Designing a helical minibinder against an outer membrane beta-barrel domain

The target is an outer membrane protein beta-barrel domain-containing protein from the Bacteroidota/Chlorobiota group.

Target sequence: MKKSLLMLFTILLISNVNAQEEEKYSKVDFALEGMAGIAFGKNFTSFNVGGPSLLLNVNQKVKIGFGALPSFYIRDGKTGAKLGVAPRLDIKNWVFFVPFYHFDTTDEWLWSVGVGYKFHKK

The binding site lies mostly on beta strands, where aromatic and other nonpolar side chains sit among glycines, with several lysines around the edges. The binder has 65 residues and meets this surface with two helices.

Starting binder: ESLAEFLLEYFESLLEMAVELIKRLRKEVSEGDESSRDDLADAIFFLKSVIANFEEFKEYFLDDN

Predicted starting complex, target first:
Amino acid sequence: MKKSLLMLFTILLISNVNAQEEEKYSKVDFALEGMAGIAFGKNFTSFNVGGPSLLLNVNQKVKIGFGALPSFYIRDGKTGAKLGVAPRLDIKNWVFFVPFYHFDTTDEWLWSVGVGYKFHKK
Amino acid sequence: ESLAEFLLEYFESLLEMAVELIKRLRKEVSEGDESSRDDLADAIFFLKSVIANFEEFKEYFLDDN
Repeated sequence: MKKSLLMLFTILLISNVNAQEEEKYSKVDFALEGMAGIAFGKNFTSFNVGGPSLLLNVNQKVKIGFGALPSFYIRDGKTGAKLGVAPRLDIKNWVFFVPFYHFDTTDEWLWSVGVGYKFHKK
Repeated sequence: ESLAEFLLEYFESLLEMAVELIKRLRKEVSEGDESSRDDLADAIFFLKSVIANFEEFKEYFLDDN
């Protein structure tokens, strides 16, 4: 009944000092995967593609984290492009995200909810 | 295969929309609208991102058979 989690916790504490692991302490993956997505907010629709992300591996199928989402948007009938930042949940190839966008001119934050499909080799 | 056809049209449409957006923003900048410079930079970054994502899409479906 040894807890691999307890031993892993001890090792991870030591690893933080050395910073030599292929993953960070929380089993975080850096990912740059292709994706096609769509999101909706108040008077806002966006089409999203993949960008860099940091994902915590929950299990073999599920990851949680956040990432950047380059997006084309339609807001109040006007088109534009903007990089969104989104917490996200990956279940196999499906990505569920909440993109946030900052509009510098009006100093506004806008949030949206969306879904995407990411590309994997077989 | 119908998923592949849908995604092909998705990326081709985004490329077209990004190019049209950049054309509009370049015109606005040339007409003196300074606020459009930041928007133009964002649109160019988006275009580059779409191109990279489109290449990933093509590799994914090429390796599928």

At the start, the binder's first helix reaches from target Y117 and F119, past A36 and F47, to F72 and A81. The second runs back from target K82 and P70, over V49 and G34, to H120 and K121. Each step makes one mutation in the current lead, the best design so far. All structures and outcomes here come from computational prediction of the interface, and none has been measured.

Step 1 mutates E to I at position 56, in the second helix, and the design comes out ahead in the prediction. The glutamate lies against target G34. Isoleucine keeps that contact and adds F119, H120 and K121. A branched hydrocarbon probably suits the space between a glycine and an aromatic ring better than a carboxylate, which is costly to take out of water. This design becomes the current lead.

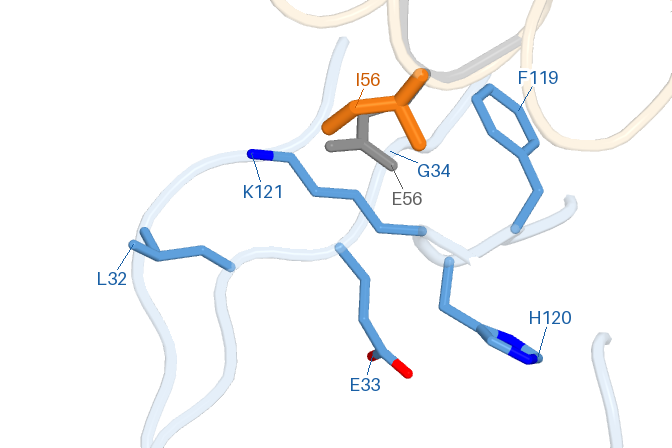
E to I at binder position 56 near target G34, F119, H120 and K121, with the old side chain gray, the new one orange and target residues blue. Each close-up shows one of several predicted models, with close polar atoms joined by dashes; the text follows the consensus of the predictions, so the two can differ.

Step 2 changes F to M at position 11, in the first helix, and comes out behind. The phenylalanine touches target A36 and F119, whereas methionine meets V49 instead. Binder Y10 also loses its hydrogen bond to the backbone of target N48. A flexible chain seems a poor substitute for the flat ring, so F11 stays.

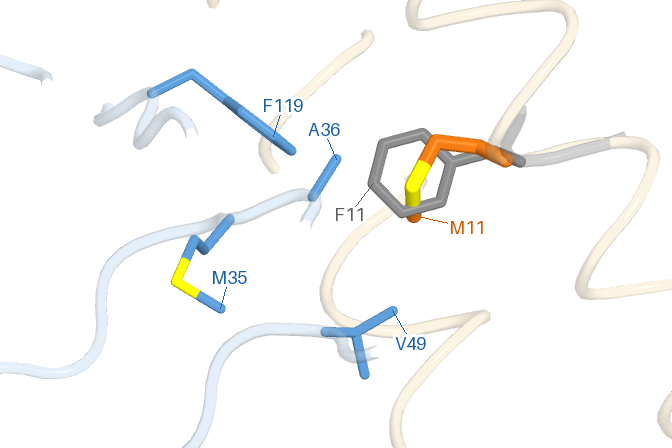
F to M at binder position 11, with target M35, A36, V49 and F119.

In step 3, E to L at position 59 leaves the design behind in the prediction. This second-helix glutamate only grazes target K121 and K122, and leucine finds no lasting contact. Nearby, binder I56 loses touch with target H120 and K121. A negative charge may help beside the lysines even without a salt bridge. The lead keeps E59.

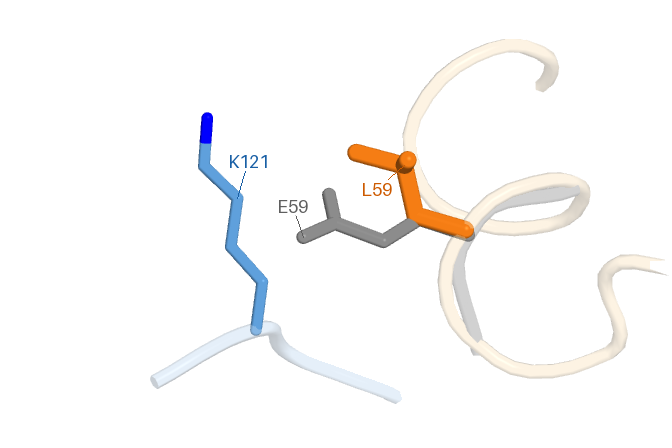
E to L at binder position 59 near target K121, with the old binder laid onto the new pose.

Step 4 replaces L with I at position 7, and the prediction puts it ahead. In the current lead, this first-helix leucine only brushes target A36 and F119, while isoleucine rests against A36 and Y117. Binder Y10 gains contact with target G37 and binder F61 with target Y117, although binder F11 loses A36. The side chains are isomers, so the benefit likely comes from shape, with a branch nearer the backbone fitting these strands better. The current lead now carries I7 and I56.

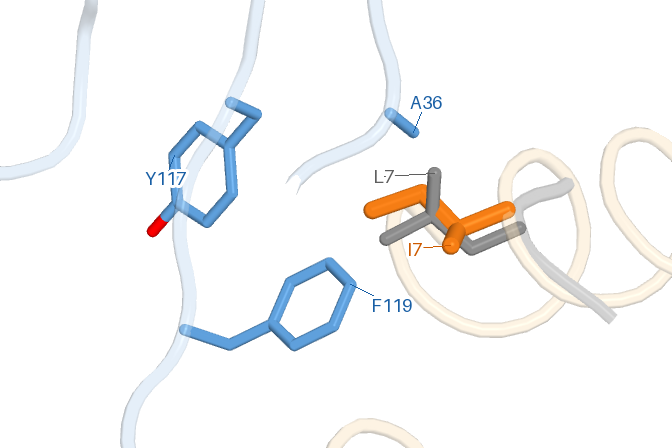
L to I at binder position 7, with target A36, Y117 and F119.

With E to I at position 59, step 5 comes out far behind. The glutamate's light contact with target K121 and K122 disappears, and isoleucine makes no persistent contact of its own. Binder I7 also loses target Y117, and binder I56 loses H120. Both hydrophobic replacements have fared worse, which suggests that this position gains more from charge than from nonpolar bulk. E59 remains.

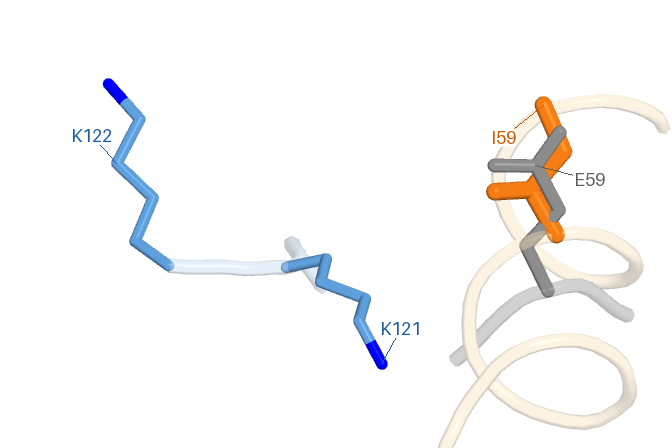
E to I at binder position 59, with target K121 and K122.

Step 6 turns A to G at position 41 and comes out about level with the lead. Neither residue at this second-helix position holds a contact with the target. Glycine generally makes helices less stable, but no clear cost appears at the modelled interface. The mutation is not kept.

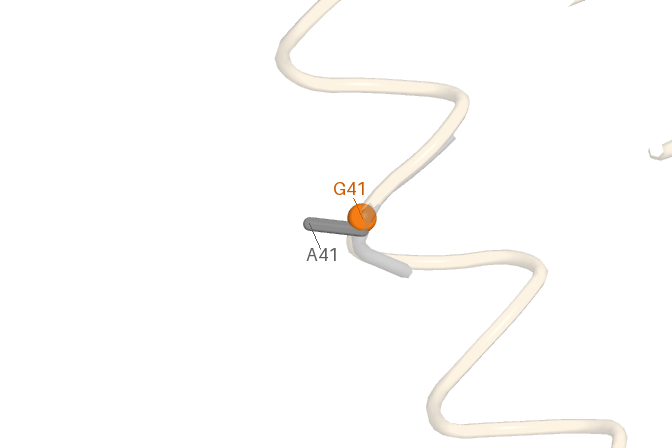
A to G at binder position 41, with no target residue close enough to draw.

Step 7, S to K at position 36, also makes little difference to the prediction. Serine and lysine both stay clear of the target in this part of the second helix, so the added charge presumably just faces the surroundings. The lead is unchanged.

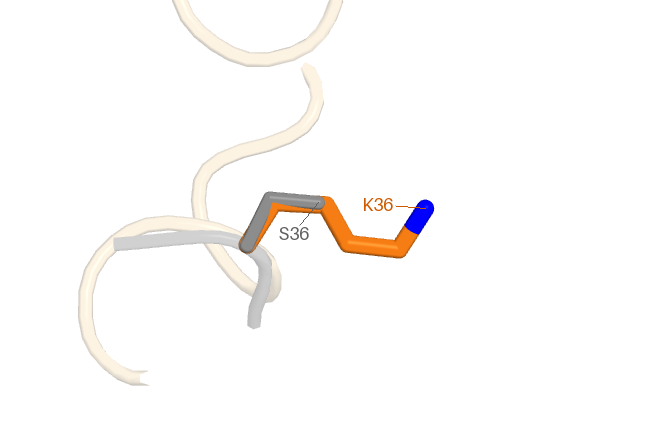
S to K at binder position 36, with no target residue near enough to show.

Step 8 mutates Y to I at position 60, and the design falls far behind. Late in the second helix, the tyrosine lies against target F119 and H120 and has a backbone hydrogen bond with K122. Isoleucine keeps the side-chain contacts but loses that bond, and binder I7 parts from target A36 and Y117. A new salt bridge from binder E59 to target K121 does not compensate. The broad ring may help position both helices, and Y60 is retained.

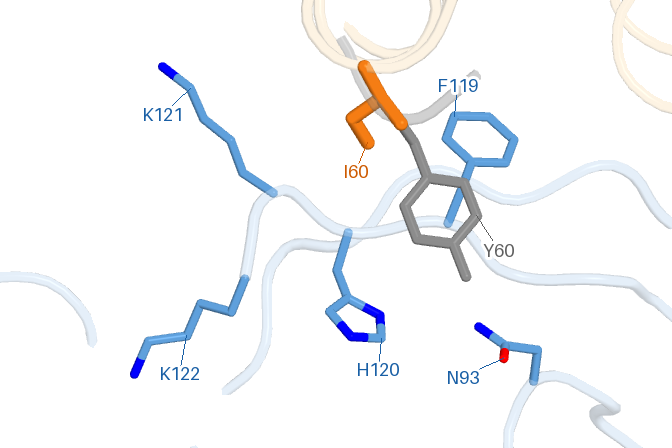
Y to I at binder position 60, with target N93, F119, H120, K121 and K122.

In step 9, F to Y at position 61 comes out behind. The phenylalanine, near the end of the second helix, touches target Y117 and F119, but tyrosine reaches only F119. Binder I7 loses target A36 as well. The added hydroxyl may be too polar or too bulky for this aromatic cluster, so the lead keeps F61.

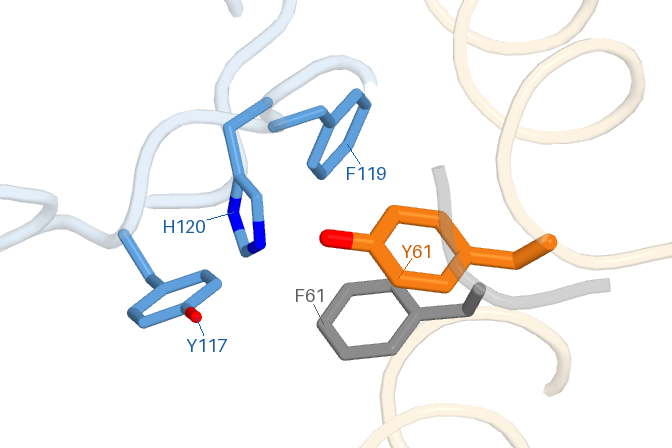
F to Y at binder position 61, with target Y117, F119 and H120.

Step 10 swaps M for R at position 17 and ends up roughly even with the lead. From the first helix, methionine contacts target F47 and F72, while arginine keeps only F72. Elsewhere, binder Y60 gains a hydrogen bond to target N93, and binder I7 and F61 lose Y117. Arginine's long stem may partly stand in for methionine, though the contacts do not fully explain the tie. M17 stays.

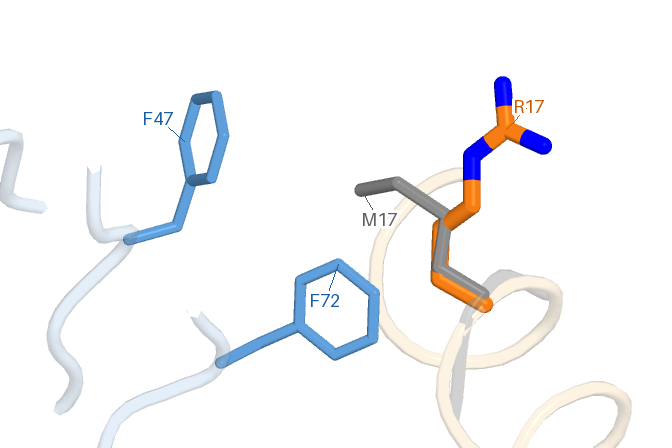
M to R at binder position 17, with target F47 and F72.

Step 11 changes F to R at position 61, and the prediction places it behind. Arginine holds neither of the ring's contacts with target Y117 and F119, and binder I7 loses A36 and Y117. Together with the tyrosine result, this points to a preference for a wholly nonpolar side chain. The mutation is dropped.

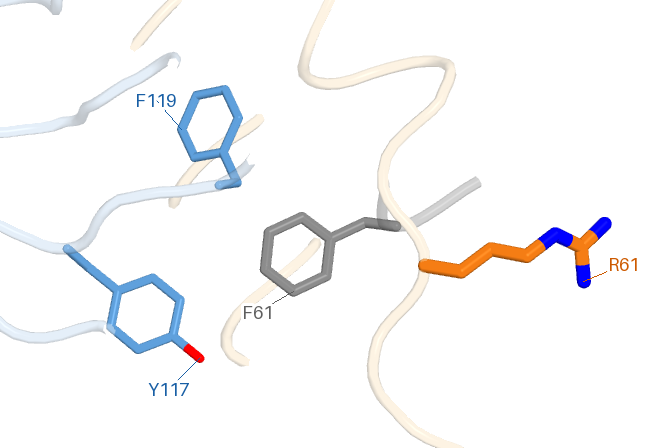
F to R at binder position 61, with target Y117 and F119.

F to E at position 11, in step 12, comes out far behind. The phenylalanine's contact with target F119 gives way to faint contacts with M35, V49 and F119. Binder I7 loses target Y117, and binder Y10 loses G37. The likely trouble is the missing ring, compounded by a charge among nonpolar neighbours. The lead retains F11.

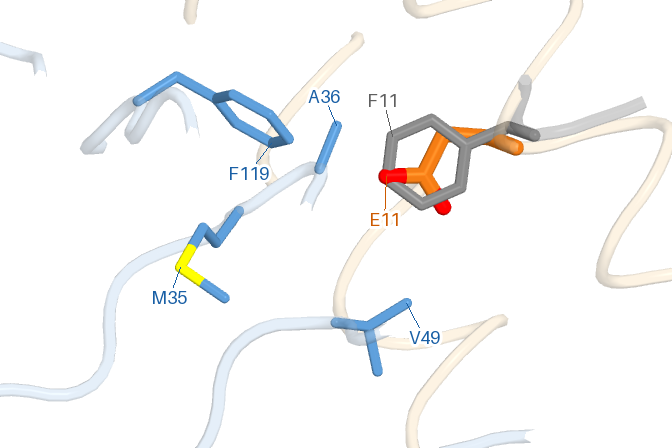
F to E at binder position 11, with target M35, A36, V49 and F119.

Step 13 repeats F to M at position 11, now with I7 present, and it lands far behind in the prediction. Methionine touches target F119 just as phenylalanine does, yet binder I7 and F61 both lose Y117, and binder Y10 loses G37. Hydrophobicity alone appears insufficient: the rigid ring may hold its neighbours in place. Again F11 stays.

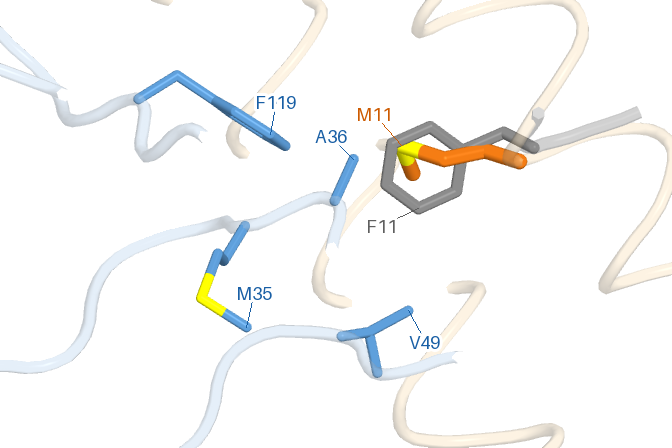
F to M at binder position 11, beside target M35, A36, V49 and F119.

Step 14 mutates I to N at position 56, which puts the design far behind. Isoleucine spans target G34, F119, H120 and K121, and asparagine keeps only F119. Like the original glutamate, the polar amide covers less of this patch, supporting the idea that it favors a hydrophobic side chain. I56 is kept.

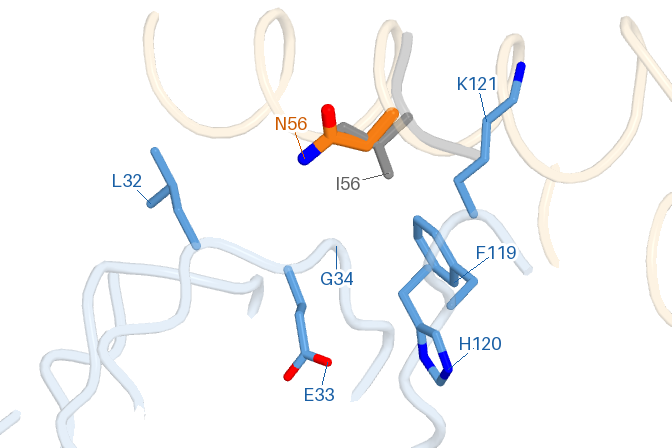
I to N at binder position 56, with target G34, F119, H120 and K121.

In step 15, F to V at position 45 comes out about level. The second-helix phenylalanine touches target P70, and the shorter valine has no regular contact. Binder F46 and S49 also cover P70, which may make this ring dispensable. With no clear gain, F45 remains.

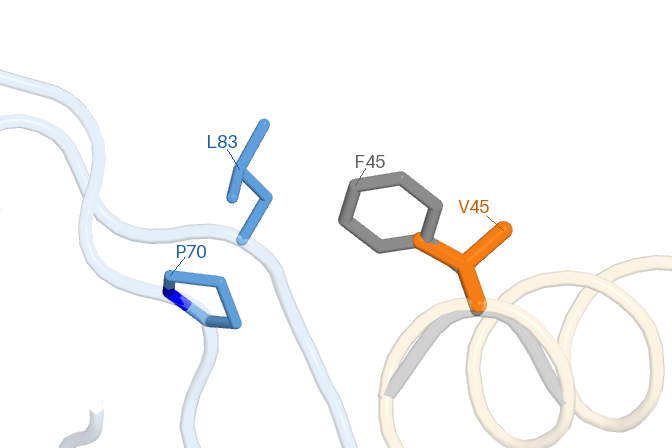
F to V at binder position 45, with target P70 and L83.

Step 16 replaces Y with Q at position 60 and trails far behind the lead. Glutamine keeps target H120 and bonds to the backbone of K121, but loses F119 and the hydrogen bond with K122. As with isoleucine here, binder I7 loses target A36 and Y117. Neither an aliphatic nor a polar side chain seems able to do the ring's job, so Y60 stays.

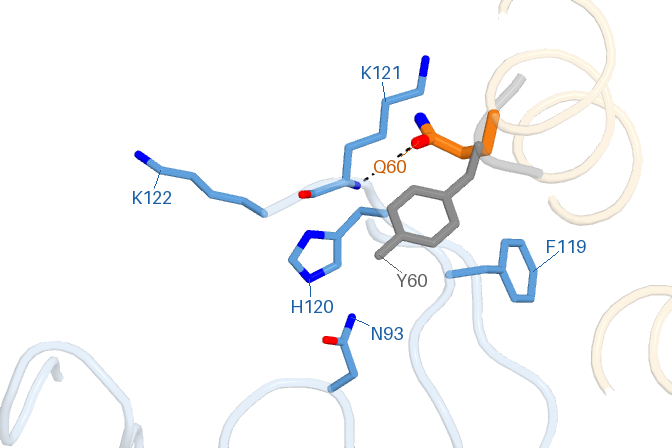
Y to Q at binder position 60, with target N93, F119, H120, K121 and K122.

Step 17, D to E at position 42, leaves the prediction essentially unchanged. Both acids form a salt bridge from the second helix to target K82, and the longer glutamate also lies against that lysine. The shared charge probably matters more than the length. The lead keeps D42.

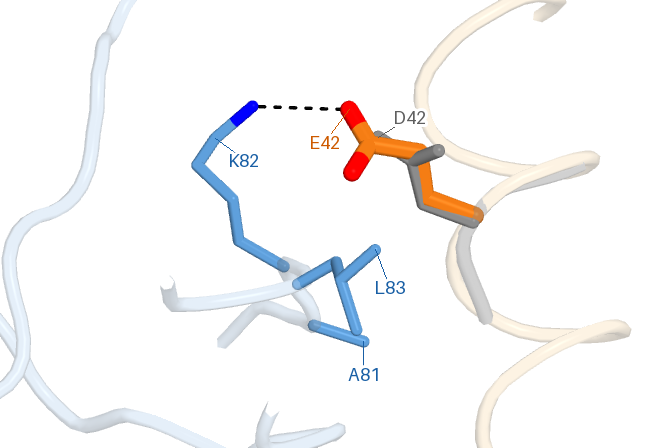
D to E at binder position 42, with target A81, K82 and L83.

The best design overall is the lead from step 4, carrying E to I at position 56 and L to I at position 7. It comes out far ahead of the starting binder, and its interface is predicted with confidence.

Final binder: ESLAEFILEYFESLLEMAVELIKRLRKEVSEGDESSRDDLADAIFFLKSVIANFEIFKEYFLDDN

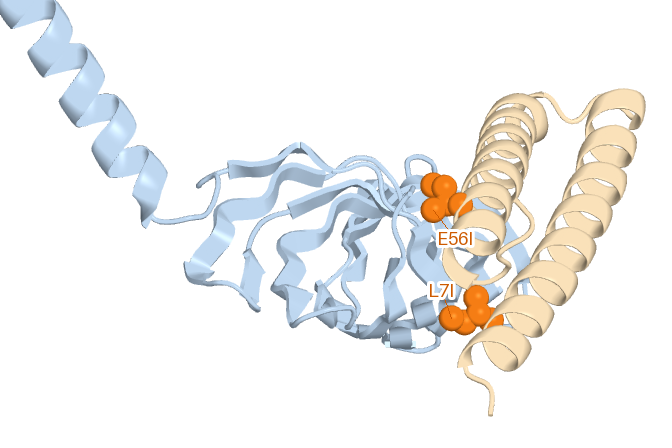
The whole final complex, with the target pale blue, the binder pale orange and the side chains that differ from the start as orange spheres.

For this target, the predictions favor a closely fitted hydrophobic cluster around its Y117 and F119. On the binder, that means isoleucine at 7 and 56, phenylalanine at 11 and 61, and tyrosine at 60, with glutamate at 59 beside the target's terminal lysines. The modelled interface also rests on binder positions left unmutated: L3, L14, L21 and F46 supply nonpolar surface, while Y10, R24 and N53 form hydrogen bonds to the target backbone. Either acid at binder position 42 pairs with target K82, and positions 17, 36, 41 and 45 tolerate the replacements tried. The predictions argue against polar side chains at 56, giving up the rings at 11 and 60, adding polarity at 61, and placing leucine or isoleucine at 59.